Client: How does a binder grip a site that mixes exposed aromatic rings, positive charge and a glycine-rich loop offering mostly backbone? The target is acylphosphatase from Enterococcus dongliensis, and the binder is a nanobody, numbered sequentially rather than by an antibody scheme.

Target: MKMHFNITGRVQGVGFRYTTYQLAVEIGVTGTVKNEADGSVTIEAVGTSEQIEQFLTRLKNPQNPFAKVKHIEQYEDPTIKDFDKFSVVY

Starting nanobody: QVQLVESGGGLVQAGGSLRLSCVVSGSISSDYFIGWYRQAPGKQRELVAAISADGITNYVDSVKGRFTISKDNAKKTVYLQMNSLKPEDTADYFCNLIGDGPPPYNVWGQGTQVTVSS

Computed backbone of the complex, before any changes:
């Protein structure tokens, strides 16, 4: 399963990319996370349906009290390449 | 390798002030997030205040108006100014640095003890 996520809220400058990276490694999701110029965060995620569902549920509820997820836009995108790890894109 | 060294803890009377320092050594990424945490005996470590690379600050409600986090980029140092100290502020205070890599990293200091007497 290959998913595109765009996350809005207070998600830049609050350790969100690190939290996302650590979460992805824990669940076994591969892909990328990137800060966007408009203040949003974009994630490309590859994994099983179960892994993606678990990943999304935990992204919605960040443990860091300074991070706030307001909205997640999501869609399946078969053009996402396969990844052998989860990486932060700079 | 990034390392953090806290200092500035000590014994102070209630109503007093302390300034904690967290000195960062090594190369750090341009985007990072530094937090001060505290842990009282028998309790979980809790976030107190944080500052981003861009200087955006955040505080938990229990310290708002009393504590101020700041940084000096030239000295690679993050400060926690603690005013109007209370006995319940007694804890080990830890500095934490999250940087975005590559790869992303999470580094803790050894801590500095703050004891507030009544």
């Amino acid at each position: 399963m290959k998913m595109h996520f765009n996350i809005t809220g207070r998600v830049q400058g609050v350790g969100f990319r690190y939290t996302t990276y650590q979460l992805a490694v824990e669940i076994g999701v591969t892909g990328t996370v990137k800060n966007e110029a408009d203040g949003s965060v974009t994630i490309e995620a590859v994994g099983t349906s179960e892994q993606i569902e678990q990943f999304l549920t935990r992204l919605k509820n960040p443990q860091n009290p300074f991070a706030k997820v307001k909205h997640i836009e999501q869609y399946e995108d078969p053009t996402i390449k396969d990844f052998d790890k989860f990486s932060v894109v700079y | 390798q990034v390392q953090l060294v806290e200092s500035g803890g000590g014994l102070v009377q209630a109503g007093g002030s302390l300034r904690l320092s967290c000195v960062v050594s090594g190369s750090i990424s341009s985007d990072y997030f530094i937090g001060w945490y505290r842990q009282a005996p028998g309790k979980q470590r809790e976030l107190v205040a944080a500052i981003s690379a861009d200087g955006i600050t955040n505080y938990v409600d229990s310290v708002k108006g009393r504590f101020t986090i700041s940084k000096d980029n030239a000295k690679k140092t993050v400060y926690l100014q603690m005013n109007s100290l209370k006995p319940e502020d007694t804890a080990d205070y830890f500095c934490n640095l999250i940087g975005d890599g590559p790869p992303p990293y999470n580094v803790w200091g050894q801590g500095t003890q703050v004891t507030v007497s009544s």

Consultant: It needs both nonpolar cover and polar partners. Every structure and binding effect discussed here is computed rather than measured. At the start, the binder's F33, L47, A50 and N58 gather around the target's F66, while the binder's D31 and D100 form salt bridges with the target's R17. CDR3 also lies against the target's Y18, Y21, V88 and Y90.

Client: What does D100→E/P102→G do in the binder's CDR3?

Consultant: Predicted affinity is about the same. The longer E100 keeps the salt bridge to the target's R17 and the backbone hydrogen bond to Y90, but stops packing against that tyrosine. G102 only grazes Y90, where proline rested against it. This packing seems dispensable here, and the starting nanobody remains the best design so far.

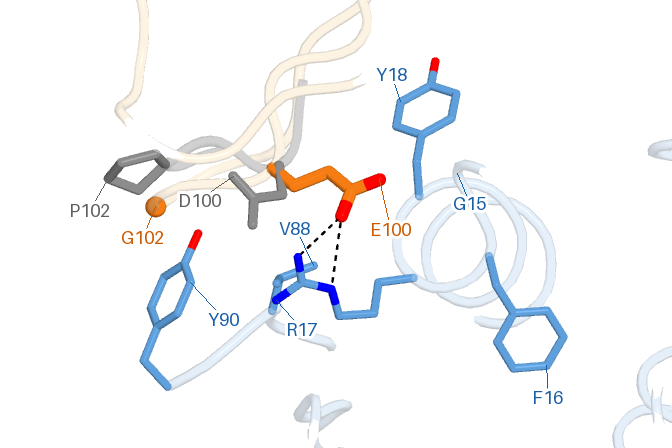
D100→E/P102→G near the target's R17 and Y90, with old side chains gray, new ones orange and target residues blue. Throughout, dashed lines are the polar contacts of just the one model drawn; a bond that most other predictions lack is treated as absent in the text.

Client: And F33→I/N106→E, in CDR1 and CDR3?

Consultant: There is no appreciable change in predicted affinity. I33 keeps the target's V14 and F66 and trades G13 for G15, while E106 largely loses the contact asparagine made with Y18. Among other shifts, the binder's D31 gains a hydrogen bond to the target's G15 backbone, and L47 leaves P65. Gains and losses may cancel, and neither substitution is kept.

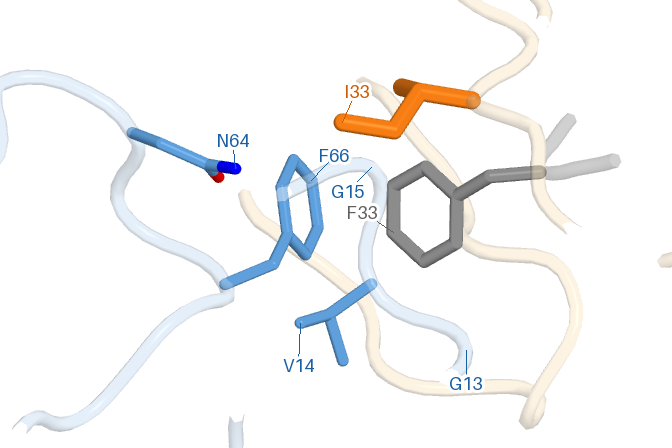
F33→I beside the target's G13, V14, G15 and F66.

Client: What about D31→A/P104→L, in the same two loops?

Consultant: Predicted affinity decreases, and the complex has no reliable placement. Alanine cannot replace the salt bridge from D31 to the target's R17, and leucine lacks the rigid ring that P104 sets against Y18, Y21 and V88. Either loss could be responsible.

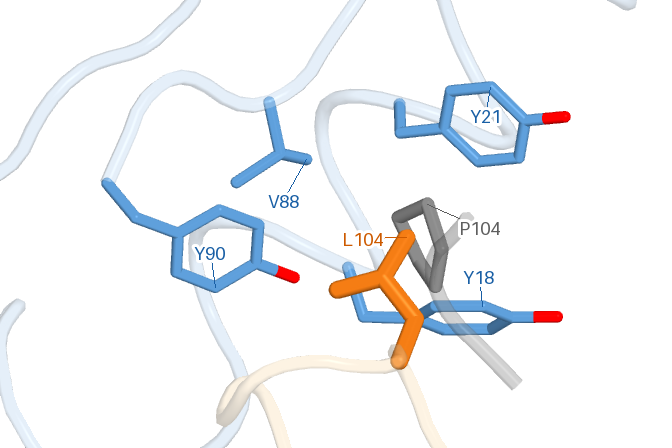
P104→L among the target's Y18, Y21, V88 and Y90.

Client: How does F33→L fare alone?

Consultant: It leaves predicted affinity roughly level. Phenylalanine touches the target's G13, V14 and F66, whereas leucine touches V14 and G15. In this setting a nonpolar side chain apparently suffices without being aromatic, but it offers no advantage, so F33 stays.

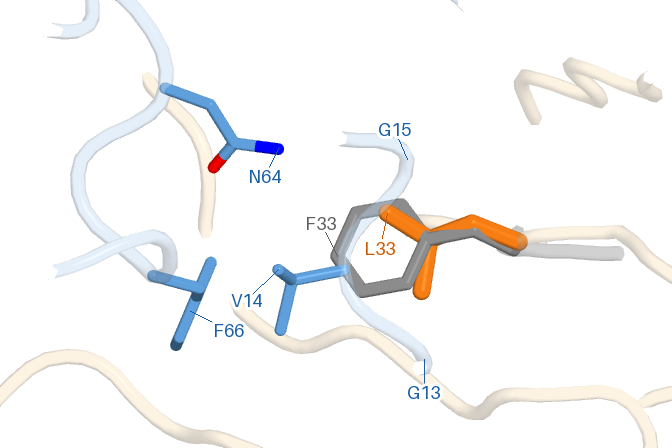
F33→L near the target's V14, G15 and F66.

Client: Take D31→H/A50→Y, in CDR1 and CDR2.

Consultant: This variant has lower predicted affinity, and its binding geometry is uncertain. Histidine removes a negative charge facing the target's R17. Tyrosine puts a large ring where a methyl group meets the target's F66, so crowding is also plausible.

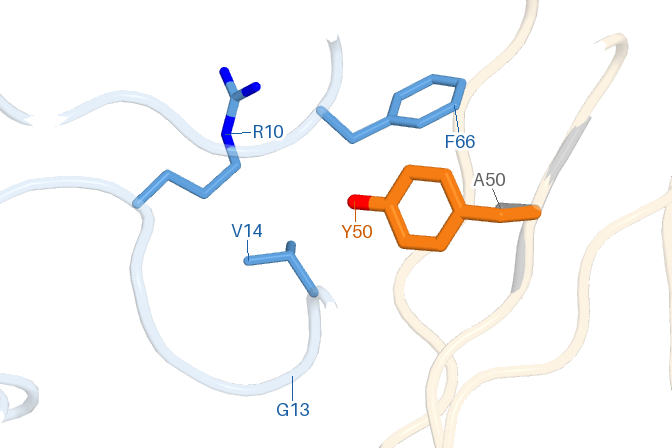
A50→Y, laid onto the earlier design's pose, with the target's R10, V14 and F66.

Client: What happens with N58→F/P104→W, in CDR2 and CDR3?

Consultant: Predicted affinity is lower, with no trustworthy arrangement to inspect. The binder's N58 already lies against the target's F66, and P104 against Y18, Y21 and V88. Aromatic partners might seem natural for those surfaces, but one or both may be too bulky.

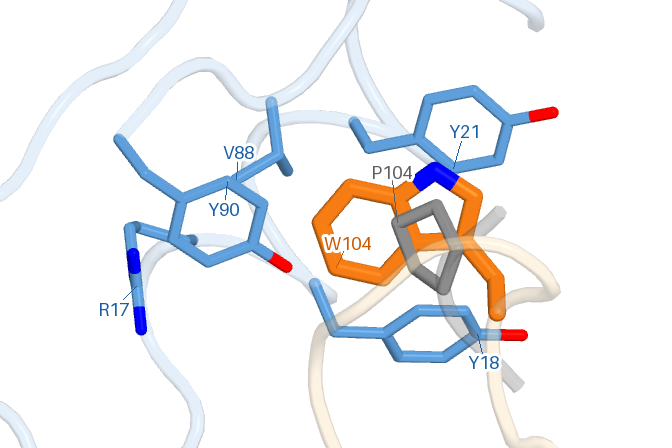
P104→W near the target's Y18, Y21 and V88.

Client: And D31→I/D100→S, in CDR1 and CDR3?

Consultant: The pair decreases predicted affinity, and the nanobody's position is unresolved. Both acidic partners of the target's R17 disappear together, which could leave its charge poorly compensated. This variant cannot say which aspartate matters more.

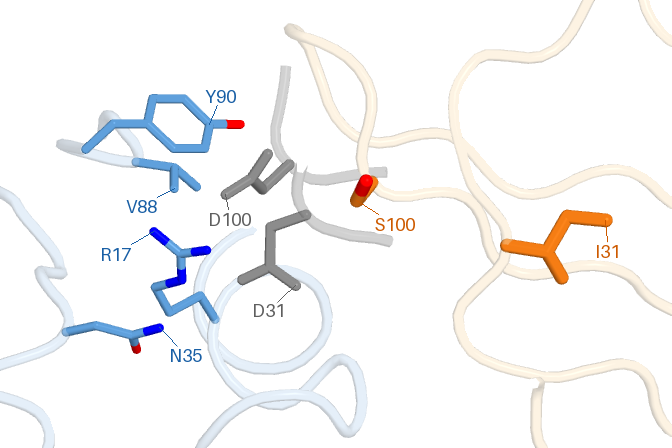
D31→I/D100→S with the target's R17, N35 and Y90.

Client: What does P103→N do in CDR3?

Consultant: Predicted affinity decreases, and no dependable complex emerges. The binder's P103 only brushes the target's Y90, so contacts explain little. Proline restricts the backbone, and this one may hold its neighbors in position.

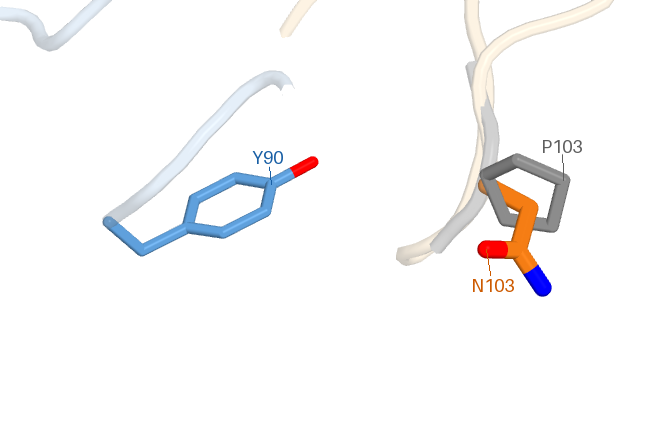
P103→N beside the target's Y90.

Client: How about S52→R in CDR2?

Consultant: With arginine, predicted affinity is lower and the docking is uncertain. The small serine sits against the target's G13. A long, positive side chain may not fit there, and may be unwelcome at a site that already carries arginines.

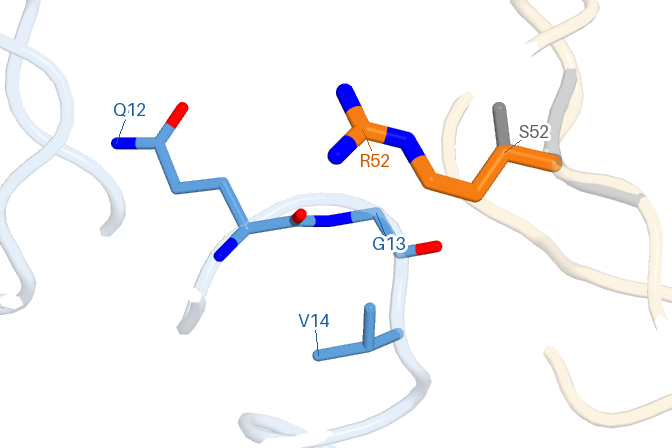
S52→R, laid onto the earlier design's pose, near the target's Q12, G13 and V14.

Client: What about D100→E by itself?

Consultant: Predicted affinity is essentially unchanged. Glutamate keeps the packing and salt bridge with the target's R17, but loses the packing and backbone hydrogen bond with Y90. A longer reach for the same charge brings no evident benefit, and the starting nanobody is still the best design so far.

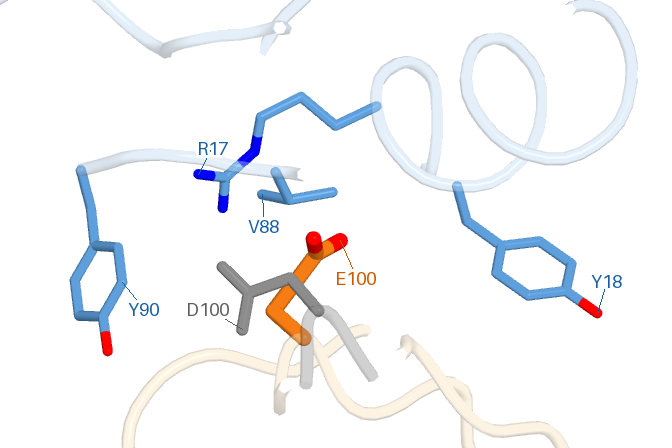
D100→E near the target's R17, Y18 and Y90.

Client: And D100→S/Y105→T, both in CDR3?

Consultant: Predicted affinity increases, making this the best design so far. S100 gives up the salt bridge but still lies against the target's R17, keeps the backbone hydrogen bond to Y90, and now hydrogen-bonds to the backbone of R17 and Y18. The binder's D31 gains hydrogen bonds to the target's V14 and G15 backbone, and F33 reaches P65 as L47 leaves it. T105, like the tyrosine before it, hardly meets the target's Y18.

The new backbone bonds are a plausible cause, though neither substitution is isolated. The contrast with D31→I/D100→S suggests that serine may need D31 to remain as the arginine's partner.

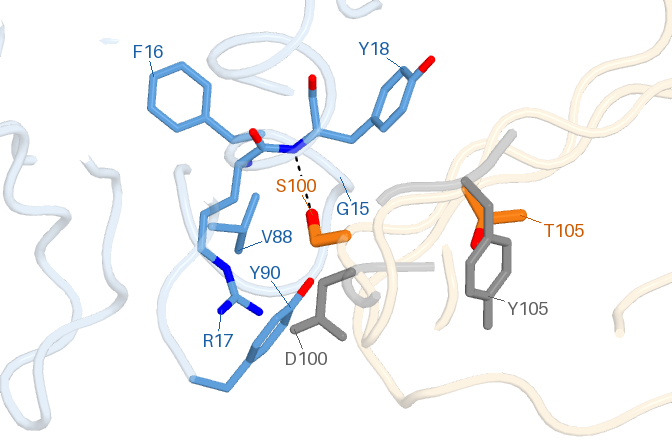
D100→S/Y105→T with the target's G15, R17, Y18 and Y90.

Client: On that background, what does N106→Q do in CDR3?

Consultant: Predicted affinity is much lower, and the complex cannot be placed with confidence. N106 rests against the target's Y18, and glutamine moves the same amide one carbon farther out. Length alone is an incomplete explanation, since the similarly sized glutamate was tolerated alongside F33→I on the starting background. N106 stays.

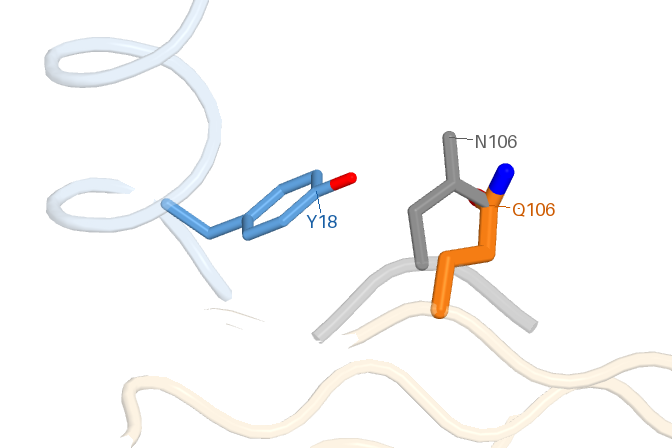
N106→Q beside the target's Y18.

Client: What about S52→A in CDR2?

Consultant: Predicted affinity increases sharply, and this becomes the best design so far. In the design it is made from, the binder's S52 lies against the target's F66. Alanine keeps that contact, and the binder's L47 regains the target's P65. Removing a hydroxyl beside a nonpolar ring probably lowers the cost of shedding water, although the modest contact changes do not account for so large an effect.

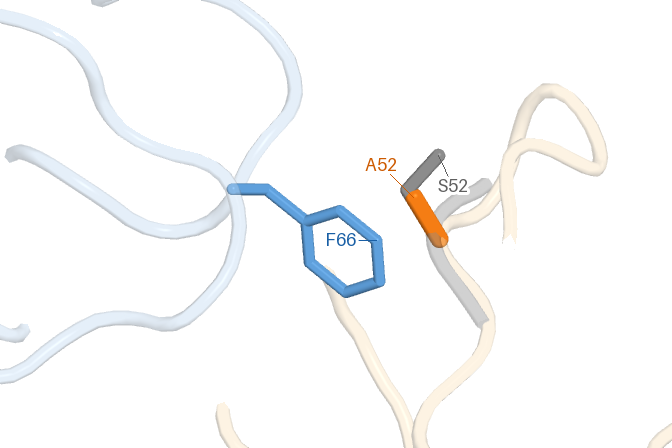
S52→A next to the target's F66.

Client: And F33→Y in CDR1?

Consultant: Predicted affinity is higher, so tyrosine joins the best design so far. By now the binder's F33 lies against the target's N64, P65 and F66. Y33 keeps P65 and F66 and loses N64. Its ring still suits this nonpolar patch, but no new hydrogen bond to the target appears, so the contacts leave the gain unexplained.

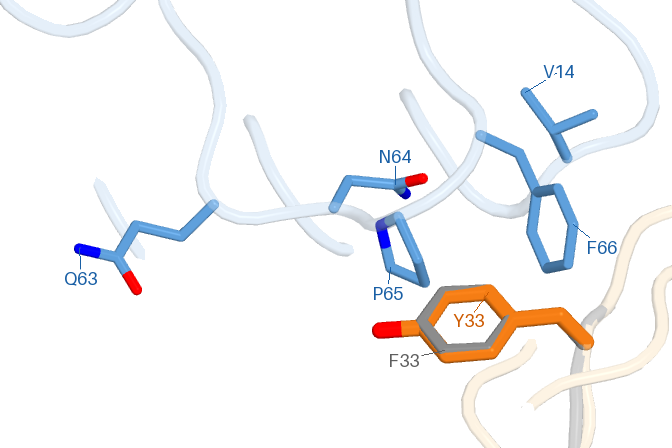
F33→Y near the target's N64, P65 and F66.

Client: How does T105→L fare in CDR3?

Consultant: Predicted affinity holds about steady. Both threonine and leucine only skim the target's Y18, and the binder's P104 loses its contact with Y21. The extra nonpolar surface seems to find little to cover, so T105 is retained.

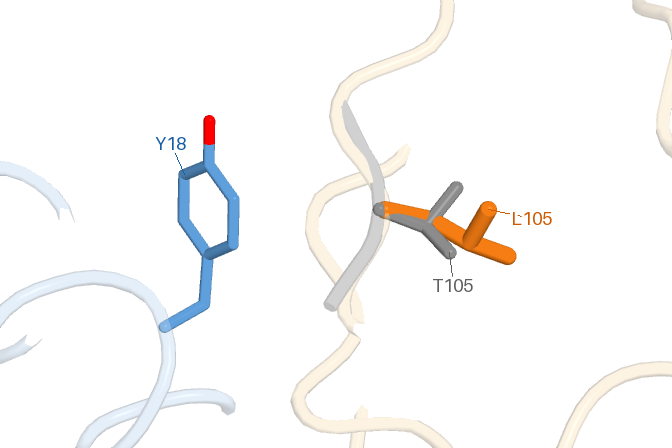
T105→L near the target's Y18.

Client: What follows from I51→Y/G101→F, in CDR2 and CDR3?

Consultant: There is a large decrease in predicted affinity. Y51 remains as marginal to the target's F66 as isoleucine was. F101 makes a backbone hydrogen bond to the target's Y90, which glycine only grazes in the best design so far. The binder's S100 gains a bond to the target's G15 backbone, while P104 loses Y21. These shifts hardly explain the decrease, but either bulky ring might strain the nanobody's own structure.

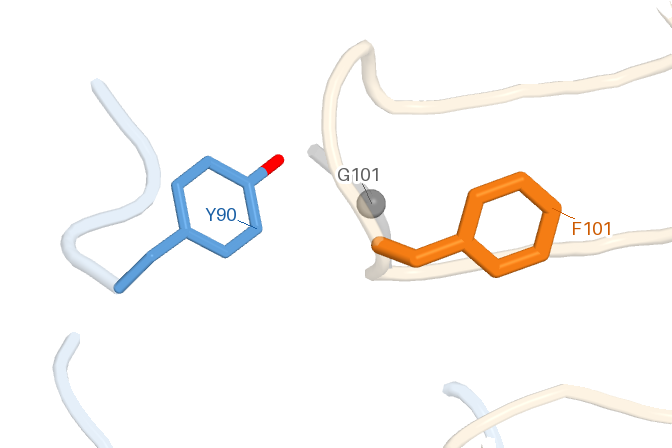
G101→F beside the target's Y90.

Client: And P104→G in CDR3?

Consultant: Predicted affinity is far lower, with no well-defined binding mode. Glycine removes the ring that meets the target's Y18, Y21 and V88, and also loosens the backbone. This single substitution points to a need for proline's shape, its rigidity or both, consistent with the paired variants carrying leucine or tryptophan there.

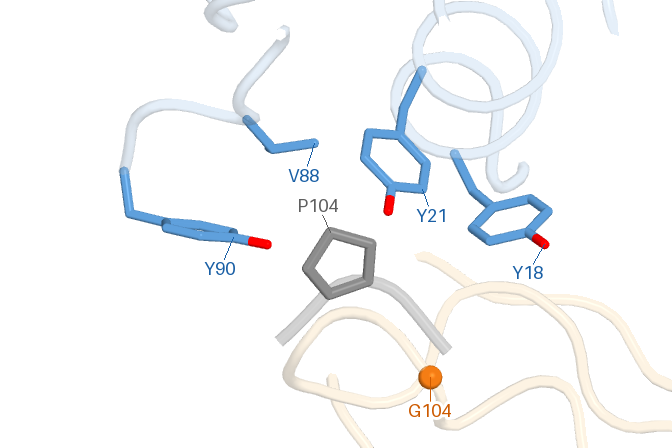
P104→G, laid onto the earlier design's pose, with the target's Y18, Y21, V88 and Y90.

Client: Which design comes out best overall?

Consultant: The one carrying F33→Y/S52→A/D100→S/Y105→T. Its predicted affinity is much higher than the starting nanobody's, and its interface is modelled with confidence.

Final nanobody: QVQLVESGGGLVQAGGSLRLSCVVSGSISSDYYIGWYRQAPGKQRELVAAIAADGITNYVDSVKGRFTISKDNAKKTVYLQMNSLKPEDTADYFCNLIGSGPPPTNVWGQGTQVTVSS

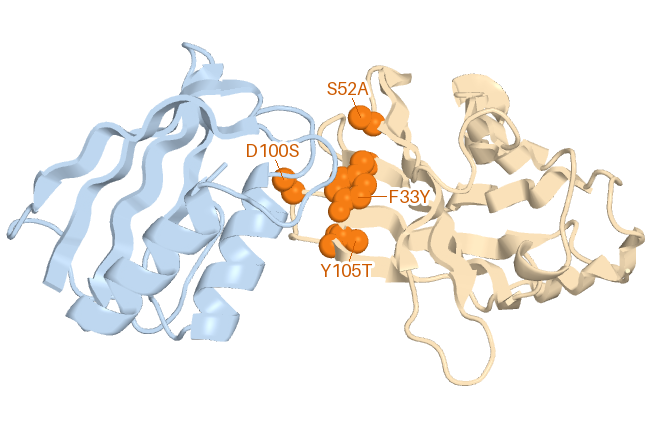
The final complex, with the target pale blue, the binder pale orange and side chains that differ from the start as orange spheres.

Client: So what does this target want from a binder?

Consultant: Around the target's R17, the predictions favor an acid paired with a small hydrogen-bonding residue. The binder's D31 supplies the salt bridge and bonds to the backbone of V14 and G15, while S100 bonds to the backbone of R17 and Y18. Every variant replacing D31 has lower predicted affinity, though each also carries another substitution.

At the target's P65 and F66, they favor close, largely nonpolar cover: the binder's Y33 ring and the small A50 and A52, supported by I56 and N58. At the target's Y18, Y21, V88 and Y90, they favor a proline-rich CDR3, with P103 and P104 preserved and I98 and N106 against Y18. The binder's positions 102 and 105 appear more forgiving.

The predictions argue against arginine at binder position 52, glutamine at 106, and replacing P103 or P104. Less certainly, because the evidence comes from paired substitutions, they also discourage stripping both acids away from the target's R17 and adding large rings at binder positions 50, 51, 58 or 101.